# Nanobody design review: a deazaflavin-dependent nitroreductase

The target is a deazaflavin-dependent nitroreductase family protein from the Terrabacteria group.

Target sequence: MAIYRATDGRLAGHELGLALCLLTTTGRKSGLSRTTPLIFMADDARLVLVASQGGLPTHPMWFLNLRANPDVRVQIRAQTRSMRARVADETERTQLWPRLTAHNPRWARYQSWTDRVIPVVICEPT

Starting nanobody, numbered sequentially rather than by an antibody scheme: QVQLVESGGGLVQAGGSLRLSCAASGFTFSRQIVAWFRRAPGKEREFVAAIQGVLGDTYYADSVKGRFTISRDHAKNTVSLQMNSLRPEDTAVYYCAAGLLDDSPGLRERLYDYWGQGTRVTVSA

Predicted structure:
């Protein structure tokens, strides 16, 4: 956390061609803020996230949190924005998935490891 | 080319300490999840500890919590495992692994694309 925030994401926010954001969700039980670093794909003004959990059969906690409270904050480098998250429907997912796997091929590998249909999350500016 | 090299293994008496080190070339630990796994004689390789490269969050197997500490040194591009209060059941070959950034604690070895050769730790009674 401290390195990303201190550098506004410049040094730690870029990984070998893949940009990172800090997603802040509200804990669905605790009500406390939870921040998770994620690879994202930009789509015009939207951000697209993949709830991969590394191909495990269960959803990551940040996904469960934003389903309960879709108001999230996203930090990219020095800027933090309030956004509204939603789960892409089947049509949207089908259209986005080829772009997502071209952006980060690991997501295709993760999907192959689980029967869970890995959710795609679209964050829109508020 | 990504390379991981472990060092610091050896023979130690129960109750003693060792510090393992994993040096990386070909990438920086700032992006990867880095973990230690171990394989005891006749057993499958098991998770020991991990550090997530971006936020520095750490994760430990229950069997080592409070005794082992994983840490990283960005300047040297190394990850270390400080092992205190060692027990004979900690005897194993310890492997450093680095893998894909992802939103899990990294407990599954399938997440790791790069592995070191291992360093042997023997804890005598």
């Amino acid at each position: 956390m401290a390195i990303y925030r201190a550098t506004d994401g410049r040094l730690a926010g870029h990984e070998l061609g893949l940009a990172l954001c800090l997603l802040t969700t509200t804990g669905r039980k605790s009500g406390l803020s939870r921040t998770t670093p994620l690879i994202f794909m930009a789509d015009d003004a939207r951000l697209v996230l993949v709830a991969s959990q590394g191909g495990l059969p269960t959803h990551p906690m940040w996904f469960l949190n934003l389903r309960a409270n879709p108001d999230v904050r996203v930090q990219i480098r020095a800027q933090t924005r309030s956004m509204r998250a939603r789960v892409a429907d089947e049509t949207e997912r089908t259209q986005l998935w080829p772009r997502l796997t071209a952006h980060n091929p690991r997501w295709a590998r993760y999907q192959s490891w689980t029967d869970r249909v890995i959710p795609v999350v679209i964050c829109e500016p508020t | 080319q990504v390379q991981l090299v472990e060092s610091g293994g050896g023979l130690v008496q129960a109750g003693g300490s060792l510090r393992l080190s994993c040096a990386a070339s070909g990438f920086t630990f700032s992006r990867q999840i880095v973990a230690w796994f171990r394989r005891a004689p006749g057993k499958e390789r098991e998770f020991v500890a991990a550090i997530q490269g971006v936020l520095g969050d750490t994760y430990y197997a229950d069997s080592v919590k409070g005794r082992f500490t994983i840490s990283r040194d960005h300047a040297k591009n190394t990850v270390s495992l400080q092992m205190n209060s060692l027990r004979p059941e900690d005897t194993a070959v310890y492997y450093c692994a680095a893998g894909l950034l992802d939103d899990s604690p990294g407990l599954r070895e399938r997440l790791y694309d790069y592995w070191g050769q291992g360093t042997r730790v023997t804890v005598s009674a």

All structures and binding effects here are computed predictions, presumably reasonable but not measured.

## Trial 1: S30G/V54T

The binder's Ser30, in CDR1, grazes target Glu15, while its Val54, in CDR2, rests against target Pro37. Predicted binding is reduced, and the starting sequence remains the working design. The variant has no reliable placement on the target, so its contacts are unknown and neither swap can be singled out.

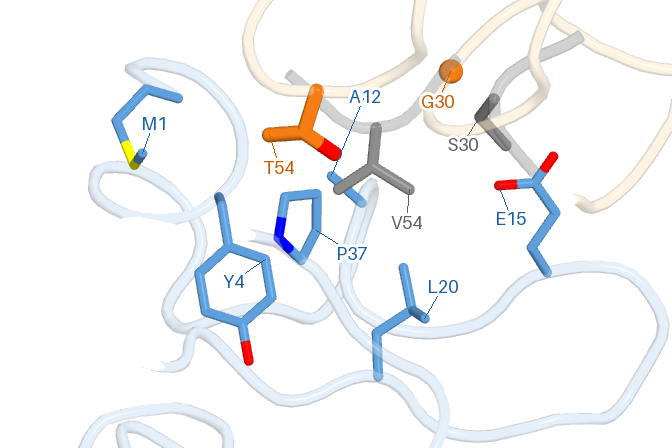
S30G/V54T near target Glu15 and Pro37, with old side chains in gray, new ones in orange and target residues in blue. These views use one predicted model apiece and draw its polar contacts as dashes; the text goes by what most predictions agree on, which may be fewer bonds.

## Trial 2: V54W/R110W

Tryptophan replaces both Val54, which touches target Pro37, and CDR3's Arg110, which lies against target Trp113. The pair is predicted to be harmful and is dropped. No dependable complex emerges, perhaps because one or both bulky rings fit poorly.

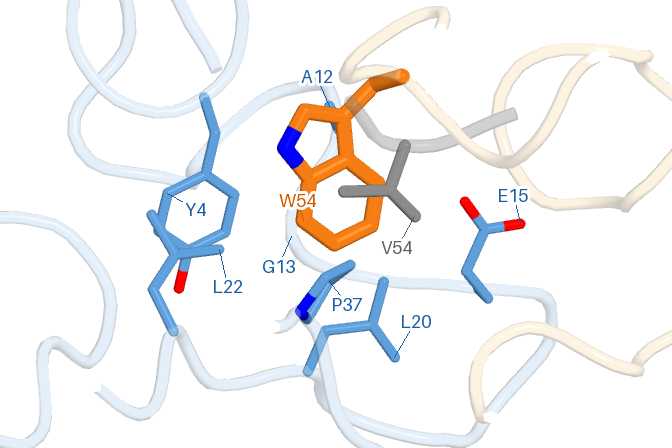
V54W laid onto the earlier design's pose, near target Tyr4, Leu22 and Pro37.

## Trial 3: L100M/D103L

In CDR3, Leu100 lightly brushes target Arg106 and Tyr110. Binder Asp103 hydrogen-bonds to the target's Gln53 backbone and sits against its Pro60 and Trp62. The swaps reduce predicted binding and are not kept. The new contacts are uncertain, but a leucine side chain cannot make aspartate's hydrogen bond, which may contribute.

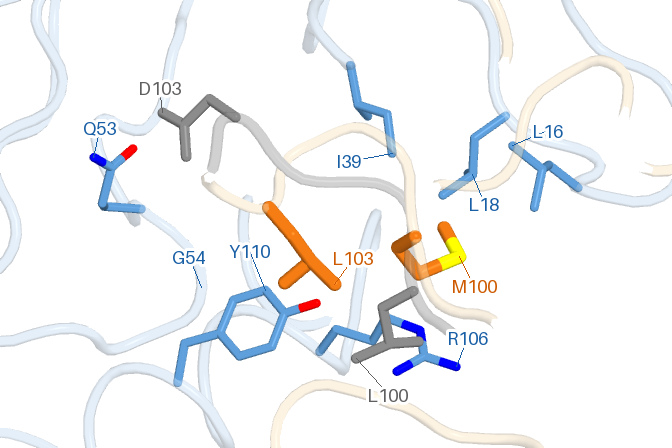
L100M/D103L with target Gln53, Arg106 and Tyr110.

## Trial 4: D113K

Asp113, in CDR3, forms a salt bridge with target Arg109. Reversing its charge is predicted to be harmful, so aspartate stays. Although the variant cannot be placed reliably, the likely cause is that lysine turns an attraction into a repulsion.

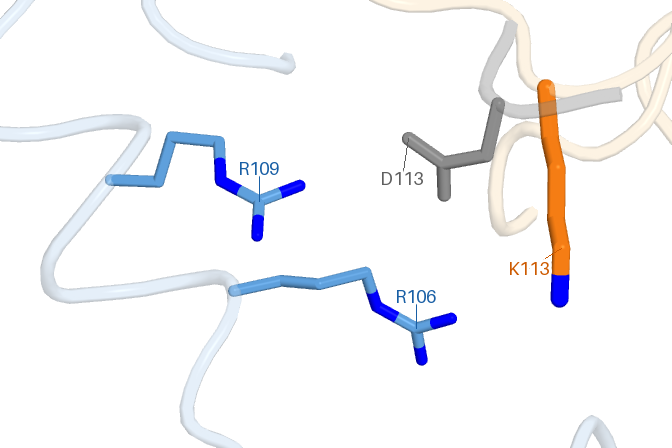
D113K beside target Arg106 and Arg109.

## Trial 5: D102I/S104L

Two polar CDR3 residues become hydrophobic: Asp102, just within reach of target Ser52 and Tyr110, and Ser104, which contacts target Gln53. Predicted binding is reduced, and the working design stands. No clear binding arrangement is found. This stretch of the target may need polar partners, though the two effects cannot be separated.

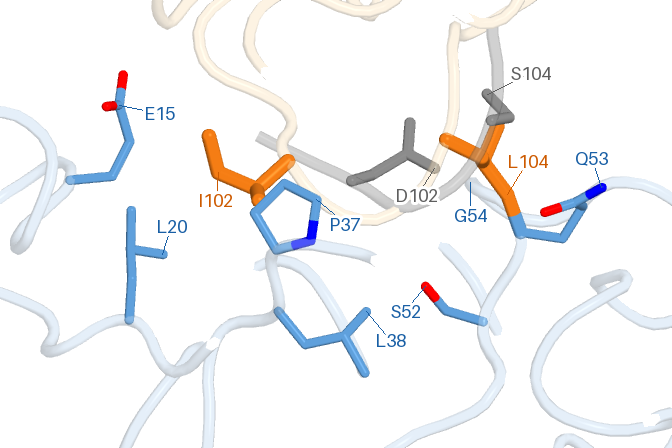
D102I/S104L near target Ser52, Gln53 and Gly54.

## Trial 6: S104T

Binder Ser104, next to target Gln53, gains a methyl group. Predicted binding is essentially unchanged, and serine is retained. Threonine keeps the same contact, and binder Val54 now also meets target Tyr4. A small hydroxyl-bearing side chain seems sufficient here.

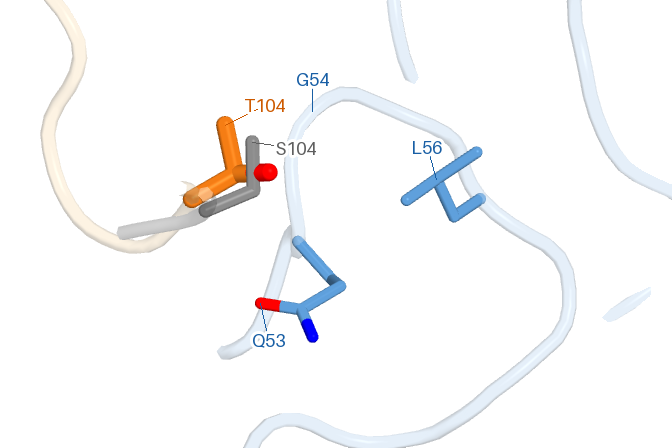
S104T with target Gln53, Gly54 and Leu56.

## Trial 7: R110Y

Tyrosine takes the place of binder Arg110, which leans on target Trp113. The swap is predicted to be harmful and is set aside. There is no trustworthy structure to inspect, but arginine's flexibility and positive charge may suit the tryptophan ring better than another aromatic does.

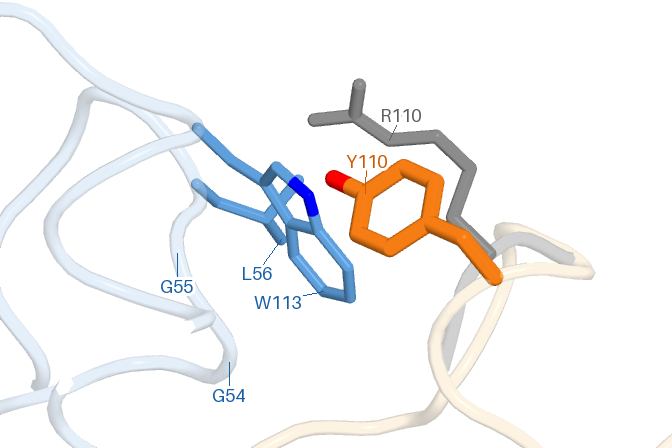
R110Y near target Leu56 and Trp113.

## Trial 8: L100I/D103Y

Binder Leu100, at the edge of target Arg106 and Tyr110, becomes isoleucine, while Asp103, which meets target Gln53, Pro60 and Trp62, becomes tyrosine. Predicted binding is reduced, so neither is adopted. The variant's position is unresolved. Tyrosine may be too large for aspartate's site, but isoleucine could also be responsible.

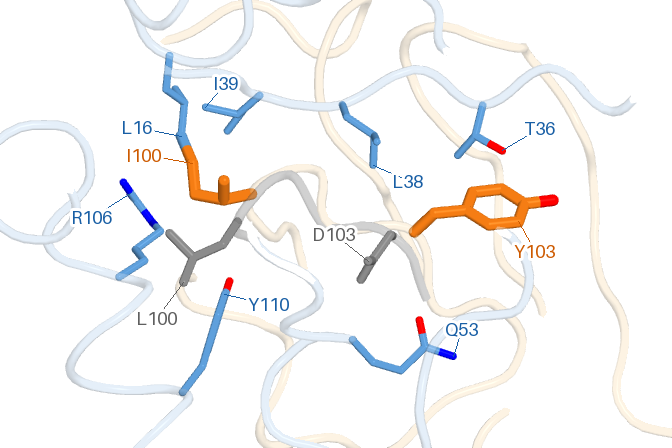
L100I/D103Y among target Leu38, Gln53, Arg106 and Tyr110.

## Trial 9: D103V/L111Y

Valine replaces binder Asp103, the partner of the target's Gln53 backbone. Tyrosine replaces CDR3's Leu111, which nestles against target Gly54, Tyr110 and Trp113. Together they are predicted to be harmful and are discarded. With no credible complex to examine, a lost hydrogen bond and crowding of the target's rings are both plausible causes.

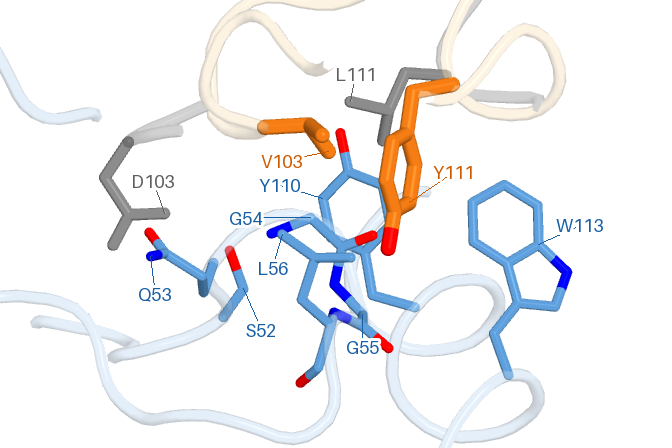
D103V/L111Y laid onto the earlier design's pose, with target Gln53, Gly54, Tyr110 and Trp113.

## Trial 10: Q32Y

Gln32, in CDR1, makes only glancing contact with target Glu15. With tyrosine there, predicted binding is improved, and Q32Y enters the working design.

The tyrosine itself has no consistent target partner. Elsewhere, binder Val54 gains contact with target Tyr4, binder Leu101 meets target Pro37, and binder Asp102 hydrogen-bonds to target Tyr110. The benefit may therefore be indirect, with the ring helping to position the neighboring loops.

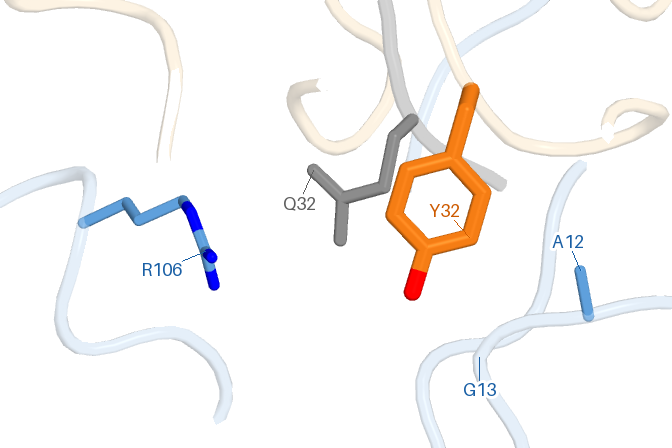
Q32Y with target Ala12, Gly13 and Arg106.

## Trial 11: R108F

In the working design, CDR3's Arg108 hydrogen-bonds to the backbone of target Gly54 and lies along target Leu56. Phenylalanine sharply reduces predicted binding, so arginine stays. The variant finds no convincing placement. A phenyl ring could cover a leucine but cannot donate a hydrogen bond, which suggests that arginine's polar end matters.

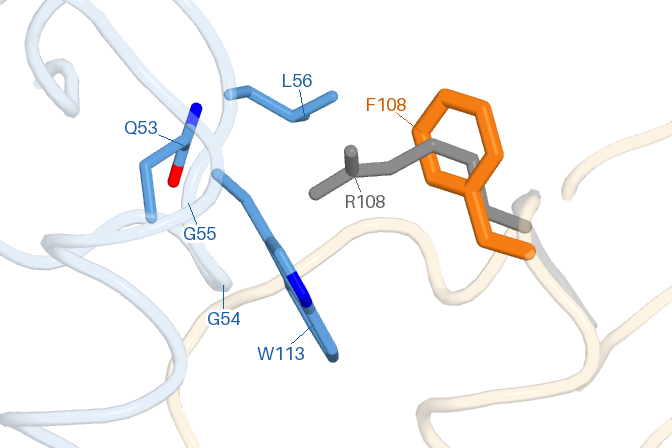
R108F near target Gly54, Gly55 and Leu56.

## Trial 12: V54A/L107R

Binder Val54 touches target Tyr4 and Pro37, whereas Leu107, in CDR3, has no lasting contact with the target. The pair is predicted to be very helpful, and both swaps join Q32Y in the working design.

The binder shifts, with Ala54 still against target Pro37 and its new Arg107 lacking a regular partner. Binder Asp102 trades its hydrogen bond to target Tyr110 for one to target Ser52. Binder Ser104 regains contact with target Gln53, while binder Arg31 stops resting against target Leu18. The smaller alanine may let CDR3 settle differently, or arginine may favor another loop shape. Neither swap is tested alone, so the credit belongs to the pair.

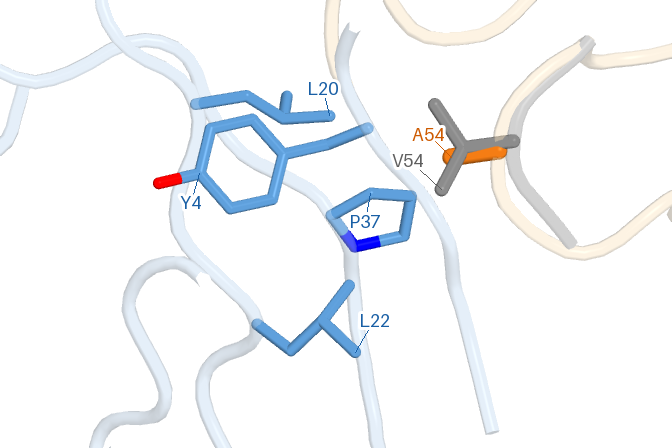
V54A with target Tyr4, Leu20, Leu22 and Pro37.

## Trial 13: G53V

Gly53, in CDR2, makes no persistent contact with the target. Valine here greatly reduces predicted binding and is not carried forward. It finds no steady partner either, but the binder moves, separating its Ala54 from target Pro37 and its Ser104 from target Gln53. The loop probably depends on glycine's small size or backbone freedom.

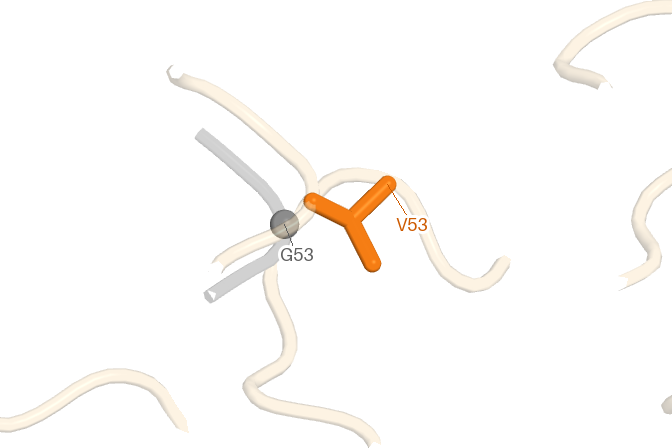
G53V, with no target residue close enough to be drawn.

## Trial 14: D103Q

Binder Asp103 now hydrogen-bonds to target Trp62 and the target's Gln53 backbone, and fits against target Leu38, Pro60 and Trp62. Glutamine is predicted to be very harmful, and aspartate is kept.

Gln103 preserves the bond to Trp62 and reaches target Thr36, but loses the other partners. Binder Asp102 gains target Leu38 while losing target Gly54 and Tyr110, and binder Leu101 leaves target Pro37. Polarity alone appears insufficient. Aspartate's short reach or its charge may organize this segment, consistent with the paired trials of leucine, tyrosine and valine.

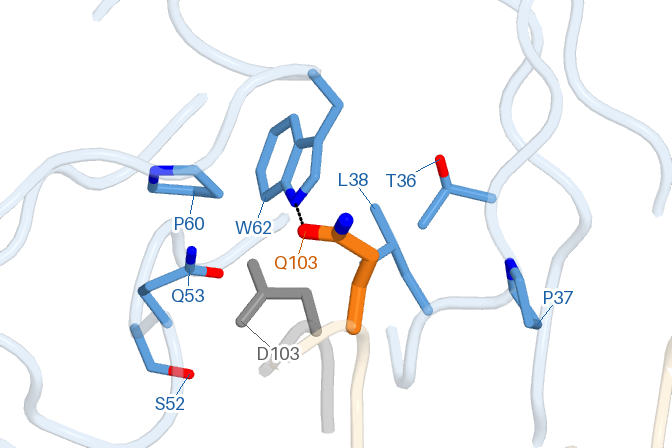
D103Q among target Thr36, Leu38, Gln53, Pro60 and Trp62.

## Trial 15: R110Y

Binder Arg110 still lies against target Trp113, and the tyrosine swap is repeated in the updated working design. Predicted binding is strongly reduced, so arginine remains. Again no reliable complex forms. Losses in both backgrounds, along with the pair containing R110W, suggest a preference for a flexible cation beside this ring.

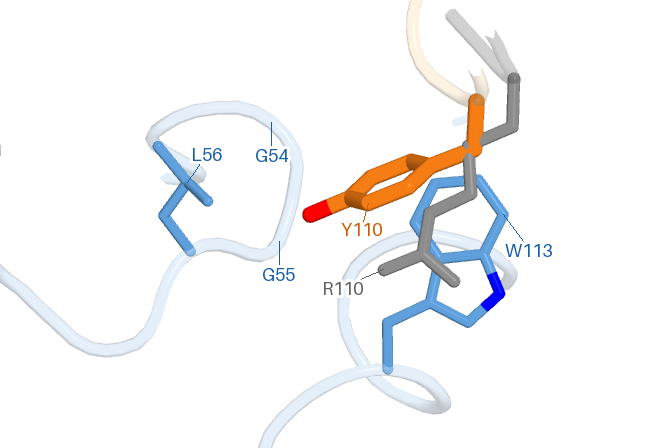
R110Y with target Gly54, Gly55, Leu56 and Trp113.

## The resulting design

The best design overall carries Q32Y/V54A/L107R: QVQLVESGGGLVQAGGSLRLSCAASGFTFSRYIVAWFRRAPGKEREFVAAIQGALGDTYYADSVKGRFTISRDHAKNTVSLQMNSLRPEDTAVYYCAAGLLDDSPGRRERLYDYWGQGTRVTVSA

Its predicted binding is much improved over the start, though the modelled interface is only moderately certain.

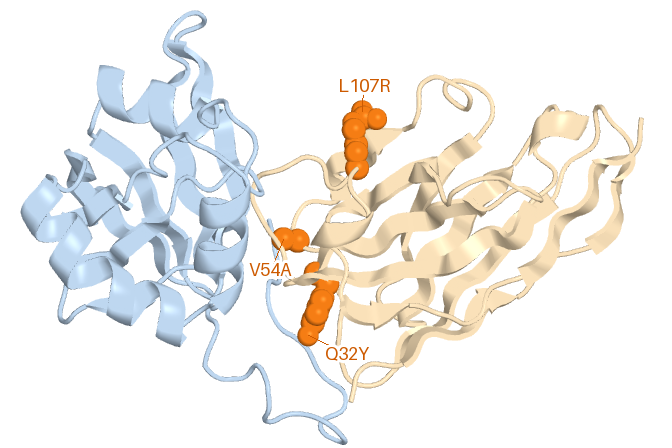
The whole final complex, with the target in pale blue, the binder in pale orange and side chains that differ from the start as orange spheres.

## What this target wants from a binder

The predictions favor a CDR3 that offers hydrogen bonds to the target loop from Ser52 to Gly54. Binder Asp102 and Asp103 supply short acidic side chains, and binder Arg108 supplies a long donor. Further along, the binder's Arg110 and hydrophobic Leu111 cover target Trp113, while its acidic Asp113 pairs with target Arg106 and Arg109. Single swaps give the clearest support for keeping binder Asp103, Arg108, Arg110 and Asp113. Position 104 accepts serine or threonine.

Around target Pro37, the binder's Gln52, Ala54, Leu55 and Leu101 provide largely nonpolar contact. The favored combination keeps glycine at binder position 53 and pairs alanine at 54 with arginine at 107. Tyrosine is preferred to glutamine at binder position 32, where it hydrogen-bonds to target Glu15 in the final model.

The predictions argue against aromatic replacements for binder Arg108 or Arg110, a positive charge at its position 113, added bulk at its position 53, and even a similar polar substitute for its Asp103.